Edits to an antibody Fv against a DUF3293 domain-containing protein

The target was a DUF3293 domain-containing protein from Christiangramia.

Target sequence: MKQELINAYYHTSYNIFEPPISIKIGQQNPQLDILLKNHHQSCWAYVTAYNPFSELLPDEENEERHCLLKDKLNEYPFLEGEGVGLDPSWNPEKSLLILGISETDAVKLGEYFQQNAIVVGRRKGQARLVLLK

Starting Fv, numbered sequentially along each chain: VH: QVQLVESGGGSVQPGRSLRLSCEASGFTFSEKSMHWVRQPPGKGLEWVSSIDGKGGSTAYADSVKGRFTISRDNARNSLYLQMNSLRLEDTAFYYCAKYPLSPGEGPSAFAYWGQGTLVTVSS VL: QSVLTQPPSASGTPGQRVTISCSGSSSIIDDGYLYWYQQLPGTAPKLLIYRNDKRASGVPDRFSGSRSGTSASLAISGLRSEDEADYYCAAFDFSRPSRTVFGTGTKVTVL

Predicted complex (target, then binder):
């Protein structure tokens, strides 16, 4: 059960729209490393406000949650993106790549939006899954 | 032009059932969530139930959970509320409502409302 | 069980400013966006304010929303006879997604 969920996260593509970057858990991403260097940042997190506790919401309510997430990030540069999993019945989830946020603060943010997991990393590091329980 | 027209209201005795309908036009119905909001005569508004565009996500107020069922028929552009085991306190105007069409207008605000249909539960 | 509390009534004379408060628990009023609705006698509600302080299309600038902590306010400046209506705040209960909570309502009377 838990391993199947972890496997699903490893098959998810964590996309950034502009510039186009696709992050995979367990992998280093040279384009992301360049983006971080250009922003003078060493760490990042990928967070969604969509579908709290993996409970499907109407698109409009998820959009409002995404707006609330952006409102909480006044101090952080961020880029728009979406998480896309293997299950085609599950719509892509709007997400943000947040630059310069500590793992501790990213965990608090993910918990605030009732998320089951976030993805974090450092420049030249591998993307890492963080389970929020 | 978005139009929402409720029907199916009427007078019934406690414990009976009614089915409300809302006919929708002026937008792509299957892409939009739909909602029921009620208002007892002379009293305030109460959210009742919501359903997403595909019908996979539903939510209910605690006061109606287990008694009311929201549903939709996307081929007919129709929203329904099946109201079972009706109680005196269910007496209200029932409105169907919709969030805005445009993403910049507060995606979860009730921007469009029907005229309402009256349900009276009395013995 | 979440409740947004408003005063049951407010009044003013034409040209005056009327303010309506809305208060509730932090999971309702502090964590999400606030909305305001106007309901003229015998009609369905109409959206006035979304996302705390933004006016809906066609709403005059004499209507304004604001927010401070666990409290929100709707102000009507330059009060007119056509403003006589019931006013409701609303919010999502952030702890229970998809749940909209309406305020208890305020009847505004123009004297």
């Amino acid at each position: 059960m838990k391993q199947e969920l972890i496997n699903a996260y490893y098959h998810t593509s964590y996309n950034i729209f502009e510039p186009p970057i696709s992050i995979k858990i367990g992998q280093q991403n040279p384009q992301l490393d360049i983006l971080l260097k250009n922003h003078h940042q060493s760490c990042w997190a990928y967070v969604t406000a969509y579908n709290p506790f993996s409970e499907l919401l109407p698109d409009e309510e998820n959009e409002e949650r995404h707006c609330l997430l952006k409102d909480k990030l006044n101090e952080y540069p961020f880029l728009e993106g979406e998480g896309v999993g293997l299950d085609p019945s599950w719509n892509p989830e709007k997400s943000l790549l947040i630059l310069g946020i500590s793992e501790t603060d990213a965990v608090k943010l993910g918990e605030y939006f009732q998320q089951n997991a976030i993805v974090v990393g450092r420049r030249k590091g591998q993307a890492r899954l963080v389970l929020l329980k | 032009q978005v139009q929402l027209v409720e029907s199916g209201g009427g007078s019934v005795q406690p414990g009976r059932s009614l089915r409300l309908s809302c006919e929708a036009s002026g937008f792509t119905f299957s892409e939009k969530s739909m909602h029921w909001v009620r208002q007892p005569p002379g009293k305030g508004l109460e959210w009742v139930s919501s359903i997403d565009g595909k019908g996979g996500s539903t939510a209910y107020a605690d006061s109606v959970k287990g008694r009311f069922t929201i549903s939709r028929d996307n081929a007919r552009n129709s929203l329904y509320l099946q109201m079972n085991s009706l109680r005196l306190e269910d007496t209200a105007f029932y409105y169907c409502a919709k969030y805005p069409l445009s993403p910049g207008e507060g995606p979860s605000a009730f921007a469009y409302w029907g005229q309402g249909t009256l349900v009276t539960v009395s013995s | 069980q979440s409740v947004l509390t408003q005063p049951p009534s407010a009044s003013g004379t034409p040209g005056q400013r009327v303010t309506i408060s809305c208060s509730g628990s932090s999971s309702i009023i502090d964590d999400g966006y606030l909305y305001w609705y106007q309901q003229l006698p015998g009609t369905a509600p109409k959206l006035l304010i979304y996302r705390n302080d933004k006016r809906a299309s066609g709403v005059p600038d004499r209507f304004s929303g604001s927010r401070s902590g666990t409290s929100a306010s709707l102000a009507i400046s330059g009060l007119r006879s056509e403003d006589e209506a019931d006013y409701y705040c609303a919010a999502f209960d952030f702890s229970r997604p998809s749940r909209t909570v309406f305020g208890t309502g305020t009847k505004v009377t123009v004297l």

All structures and binding outcomes reported here were computed, not measured.

1. The first variant carried light F92P/S98G in CDR-L3, where F92 had packed against target E61 and S98 had hydrogen-bonded to it. With these edits, the binder was predicted to bind more tightly than the starting design, and it became the incumbent. P92 only grazed target E61, while G98 bonded to it through the backbone. Heavy S102 gained a hydrogen bond to target E60, and heavy Y99 lost E61. The smaller residues may have let the loops resettle, but neither edit was tested alone.

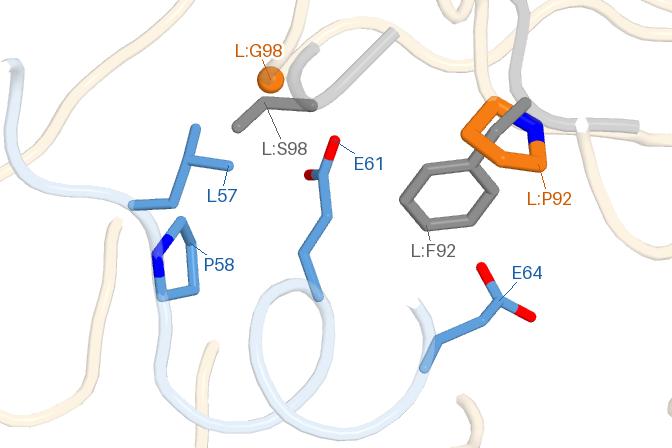
Light F92P/S98G near target L57, P58, E61 and E64, with old side chains gray, new ones orange and target residues blue. In every panel, a dashed line is a polar contact in that particular model; the text goes by what most predictions agree on, which may be fewer bonds.

2. Light Y35G changed a CDR-L1 tyrosine that had packed against and hydrogen-bonded to target E64. Swapping in glycine left a far weaker predicted binder, and the incumbent stayed. No reliable complex emerged. Losing the ring and hydroxyl probably left a cavity beside the glutamate.

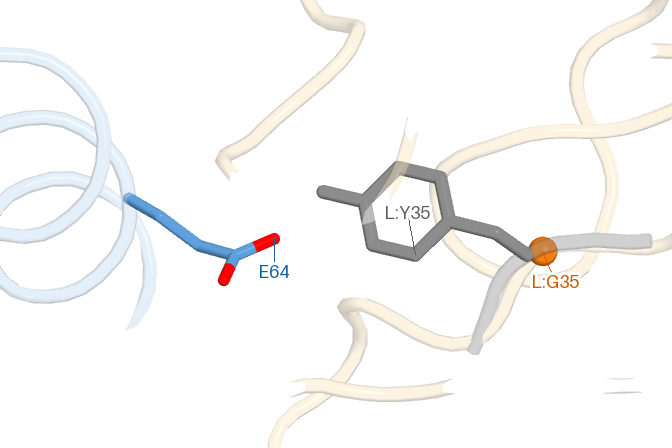
Light Y35G beside target E64, overlaid on the incumbent's pose.

3. Heavy D52E was combined with light F94D. Heavy D52 had rested against target P58, while light F94 had packed on target R65, Y112 and F113 and made a backbone hydrogen bond to Q114. Against the incumbent, the pair lost heavily on predicted binding. Its placement was uncertain. A carboxylate would seem a poor fit for the aromatic patch, although the longer heavy-chain residue may also have contributed.

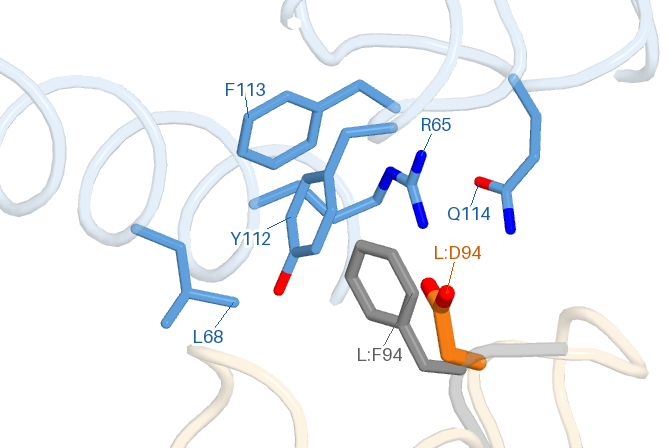
Light F94D with target R65, L68, Y112, F113 and Q114, overlaid on the incumbent's pose.

4. Heavy S102Y was paired with light S95N. The heavy serine had hydrogen-bonded to target E60, and the light serine had only brushed target Q114. Computed affinity worsened sharply, and both edits were dropped. No dependable pose was found. Tyrosine may have crowded target E60, but its effect could not be separated from that of the asparagine.

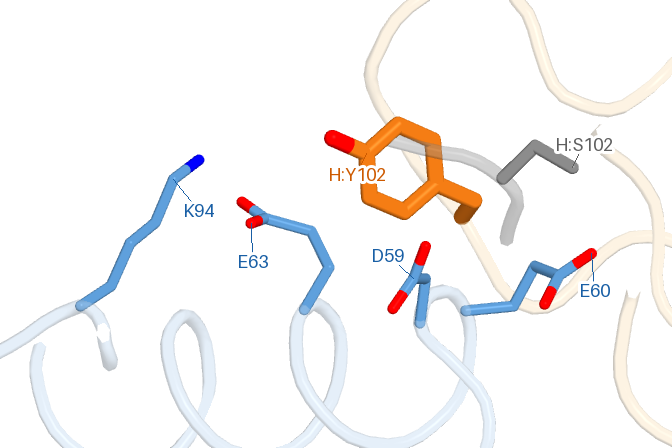
Heavy S102Y near target D59, E60, E63 and K94.

5. Light S95Y alone altered the serine that grazed target Q114. For this variant, the modelled association was disfavored relative to the incumbent, which was retained. The tyrosine made no more of Q114 than serine had. Light R51 gained a salt bridge to target D71, but heavy S57 lost packing on target L56 and heavy S102 lost target E60. The added bulk may have shifted the Fv without supplying a useful contact.

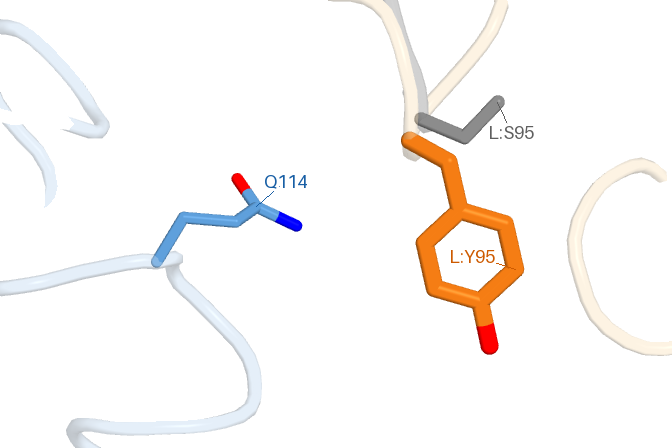
Light S95Y beside target Q114.

6. Light Y33V replaced a CDR-L1 tyrosine that had lain across target E64, C67 and L68 and hydrogen-bonded to D71. The edit was predicted to be highly unfavorable for binding and was discarded. The model could not place the variant with confidence. Valine was presumably too short to cover this helical face, and it had no hydroxyl for target D71.

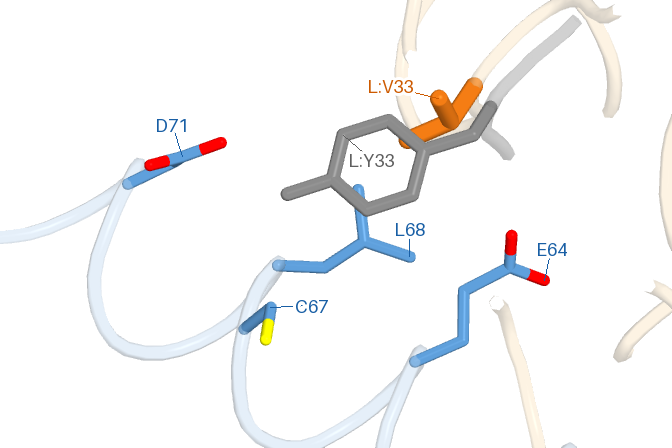
Light Y33V with target E64, C67, L68 and D71, overlaid on the incumbent's pose.

7. Heavy P100A was combined with light D31A. The CDR-H3 proline had made no persistent target contact, whereas the CDR-L1 aspartate had packed against and hydrogen-bonded to target Y112. With both alanines, the binder appeared in the model to bind more tightly, and it became the incumbent. Light A31 bonded to target Y112 through its backbone, and heavy A100 still made no lasting contact. Heavy Y99 recovered target E61, while heavy S102 released E60. Removing a negative charge near an acidic surface may have helped, as may freeing CDR-H3 from a proline.

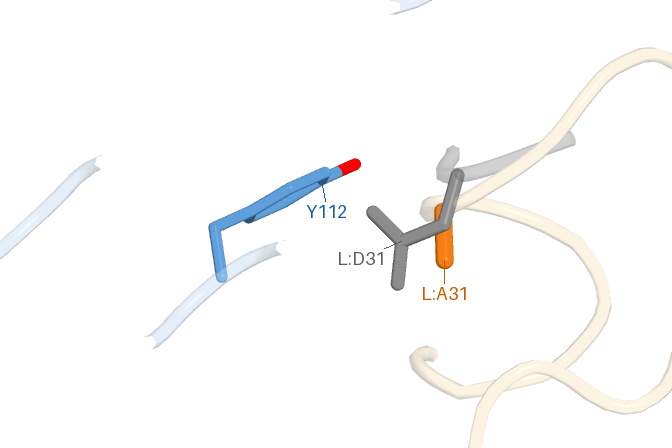
Light D31A beside target Y112.

8. Heavy S108A changed a CDR-H3 serine that had hydrogen-bonded to the backbone of target E60, and had both packed on target E64 and bonded to it through its own backbone. Swapping in alanine gave a stronger predicted binder, which was carried forward. A108 packed against target E61 and E64 without those hydrogen bonds. A methyl group probably suited the aliphatic stems of these glutamates better than a hydroxyl that was costly to bury.

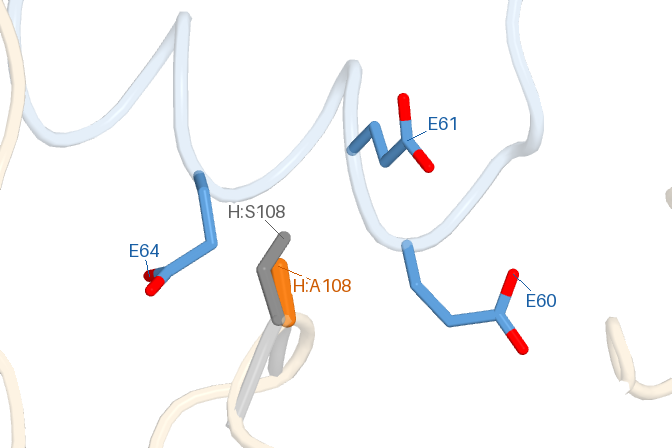
Heavy S108A among target E60, E61 and E64.

9. Heavy S33L/D52W altered residues of CDR-H1 and CDR-H2 that had both packed on target P58, with S33 also bonding to target E60 through its side chain and backbone. The pair fell far behind the incumbent on predicted binding and was not kept. No trustworthy pose resulted. The larger side chains may have overfilled the space around target P58, and leucine could not replace the serine's hydroxyl.

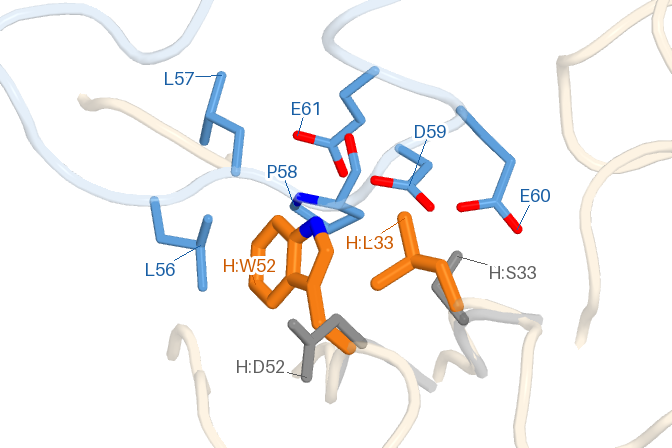
Heavy S33L/D52W along target L56 to E61, overlaid on the incumbent's pose.

10. In light Y33A/S95G, the serine had made no sustained contact. The tyrosine had covered target E64, C67 and L68, hydrogen-bonding to D71 and the backbone of C67 and L68. Predicted affinity dropped steeply, so the incumbent stood. A33 touched only target E64, G95 skimmed target Q114, and light F94 lost target L68. Truncating the tyrosine was the likelier cause, given the similar result with valine.

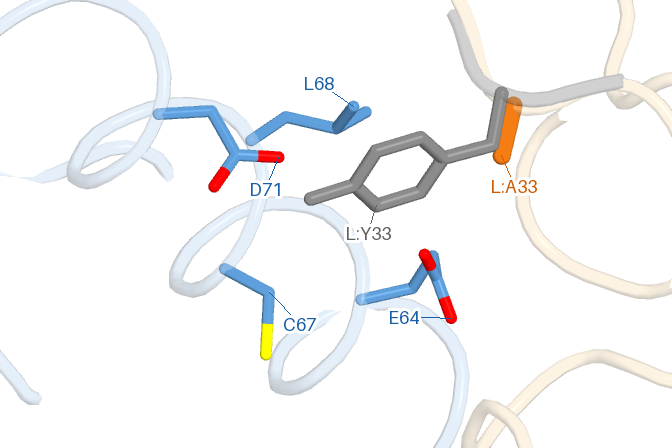
Light Y33A with target E64, C67, L68 and D71.

11. Light Y35Q returned to the tyrosine that hydrogen-bonded to target E64. The computed association was strongly disfavored relative to the incumbent, and the edit was set aside. No well-defined complex formed. Glutamine can donate hydrogen bonds, so the result suggested that the reach or shape of tyrosine also mattered.

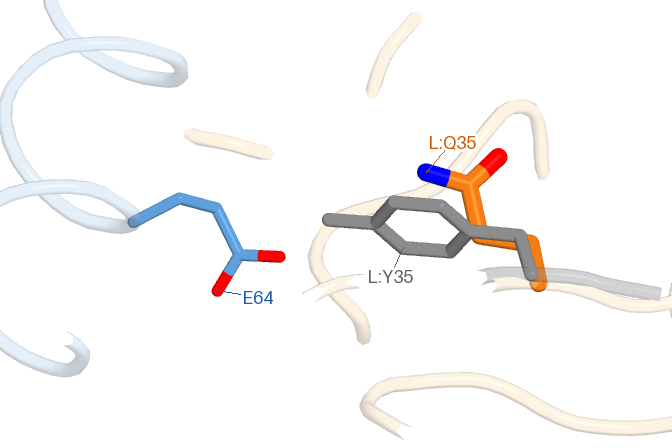
Light Y35Q beside target E64, overlaid on the incumbent's pose.

12. Light T100R changed a CDR-L3 threonine that had no regular contact with the target. The edit was predicted to be favorable for binding, and the variant became the incumbent. R100 formed a salt bridge with target E64, while light R51 moved its own salt bridge from target E64 to D71 and left C67. The long cationic side chain probably helped by reaching the acidic helix, so that each arginine had its own carboxylate.

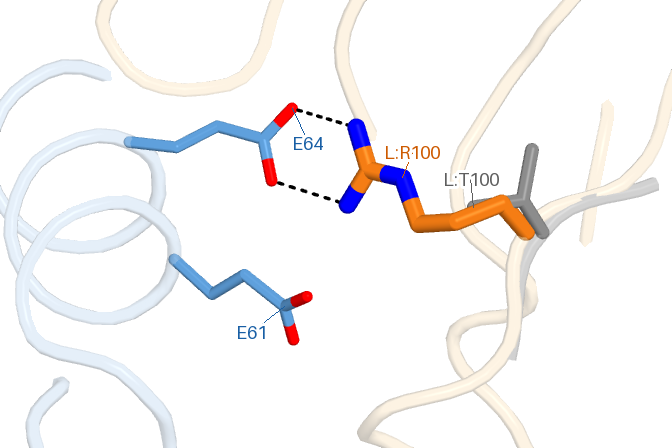
Light T100R near target E61 and E64.

13. Light Y33F/R100S altered the tyrosine that packed along the target helix and bonded to C67, L68 and D71, together with the arginine paired with target E64. With these edits, the binder was expected to bind far less tightly, and the incumbent was kept. Its pose was unresolved. Phenylalanine preserved the ring but not the hydroxyl, and serine removed the charge, so either loss could have been responsible.

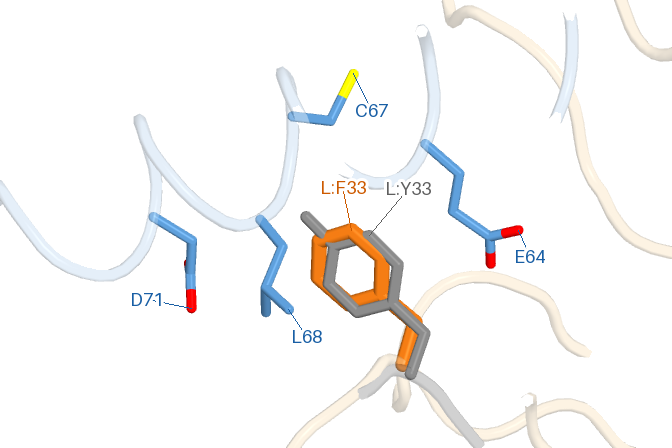
Light Y33F with target E64, C67, L68 and D71.

14. In light Y35L/G98A, the tyrosine had hydrogen-bonded to target E64, and the glycine had lain at the fringe of target L57 and E61. Swapping in the pair left a weaker predicted binder, which was not adopted. L35 made no stable contact, and A98 stayed as marginal as glycine. Light P97 lost target L57, although light F94 and R100 gained packing on target R65 and E61, respectively. The missing tyrosine plausibly explained the decline, but the contacts did not show why it was milder than with glycine or glutamine.

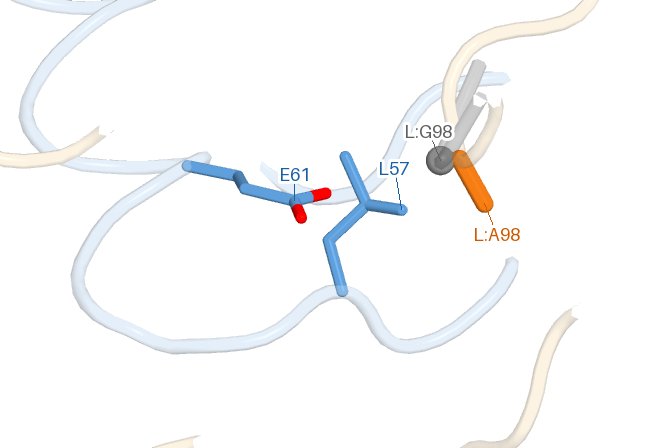
Light G98A near target L57 and E61.

15. Heavy S33I was paired with light G32Y. The serine had packed on target P58 and hydrogen-bonded to E60, while the glycine had scarcely reached target L68. The variant lost to the incumbent by a wide margin on predicted binding. Heavy I33 packed on target P58 and E60 without hydrogen bonds. Light Y32 bonded to target E64 and packed on E64, R65 and L68, but heavy D52 and S57 lost target P58 and L56. Either bulky residue may have pushed CDR-H2 off the target loop, outweighing the new contacts.

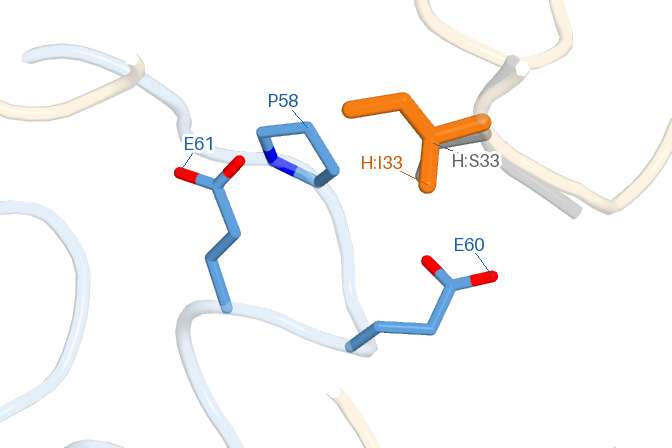
Heavy S33I near target P58, E60 and E61.

The best design overall was variant 12, which carried heavy P100A/S108A and light D31A/F92P/S98G/T100R. It was predicted to bind far better than the starting design, with a confidently modelled interface.

Final sequence: VH: QVQLVESGGGSVQPGRSLRLSCEASGFTFSEKSMHWVRQPPGKGLEWVSSIDGKGGSTAYADSVKGRFTISRDNARNSLYLQMNSLRLEDTAFYYCAKYALSPGEGPAAFAYWGQGTLVTVSS VL: QSVLTQPPSASGTPGQRVTISCSGSSSIIDAGYLYWYQQLPGTAPKLLIYRNDKRASGVPDRFSGSRSGTSASLAISGLRSEDEADYYCAAPDFSRPGRRVFGTGTKVTVL

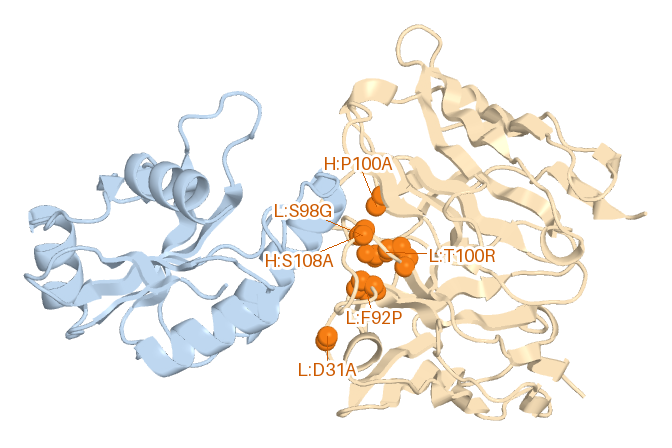
The final complex, with the target pale blue, the binder pale orange and side chains that differ from the start as orange spheres.

The predictions favored a binder centred on the acidic target helix from E60 to D71. Light Y33 lay along it and bonded to D71, light Y35 bonded to E64, and heavy Y99 engaged E60 and E61. Arginines at light 100 and 51 complemented target E64 and D71, while a small nonpolar residue at heavy 108 suited the glutamate stems. On one flank, the aromatic ring of light F94 met target L68, Y112 and F113, and the backbone of light A31 bonded to Y112. On the other, compact polar residues at heavy 33, 52 and 57 followed target L56 to E60, with light P97 against target P52, F53 and L57.

The predictions argued against replacing light Y33 or Y35 and against bulk at light 95. On the evidence of paired edits only, they also disfavored an acid at light 94 and larger residues at heavy 33, 52 or 102 or light 32. Overall, they favored keeping the contacting aromatics, trimming selected neighbours and placing positive charge within reach of the target's carboxylates.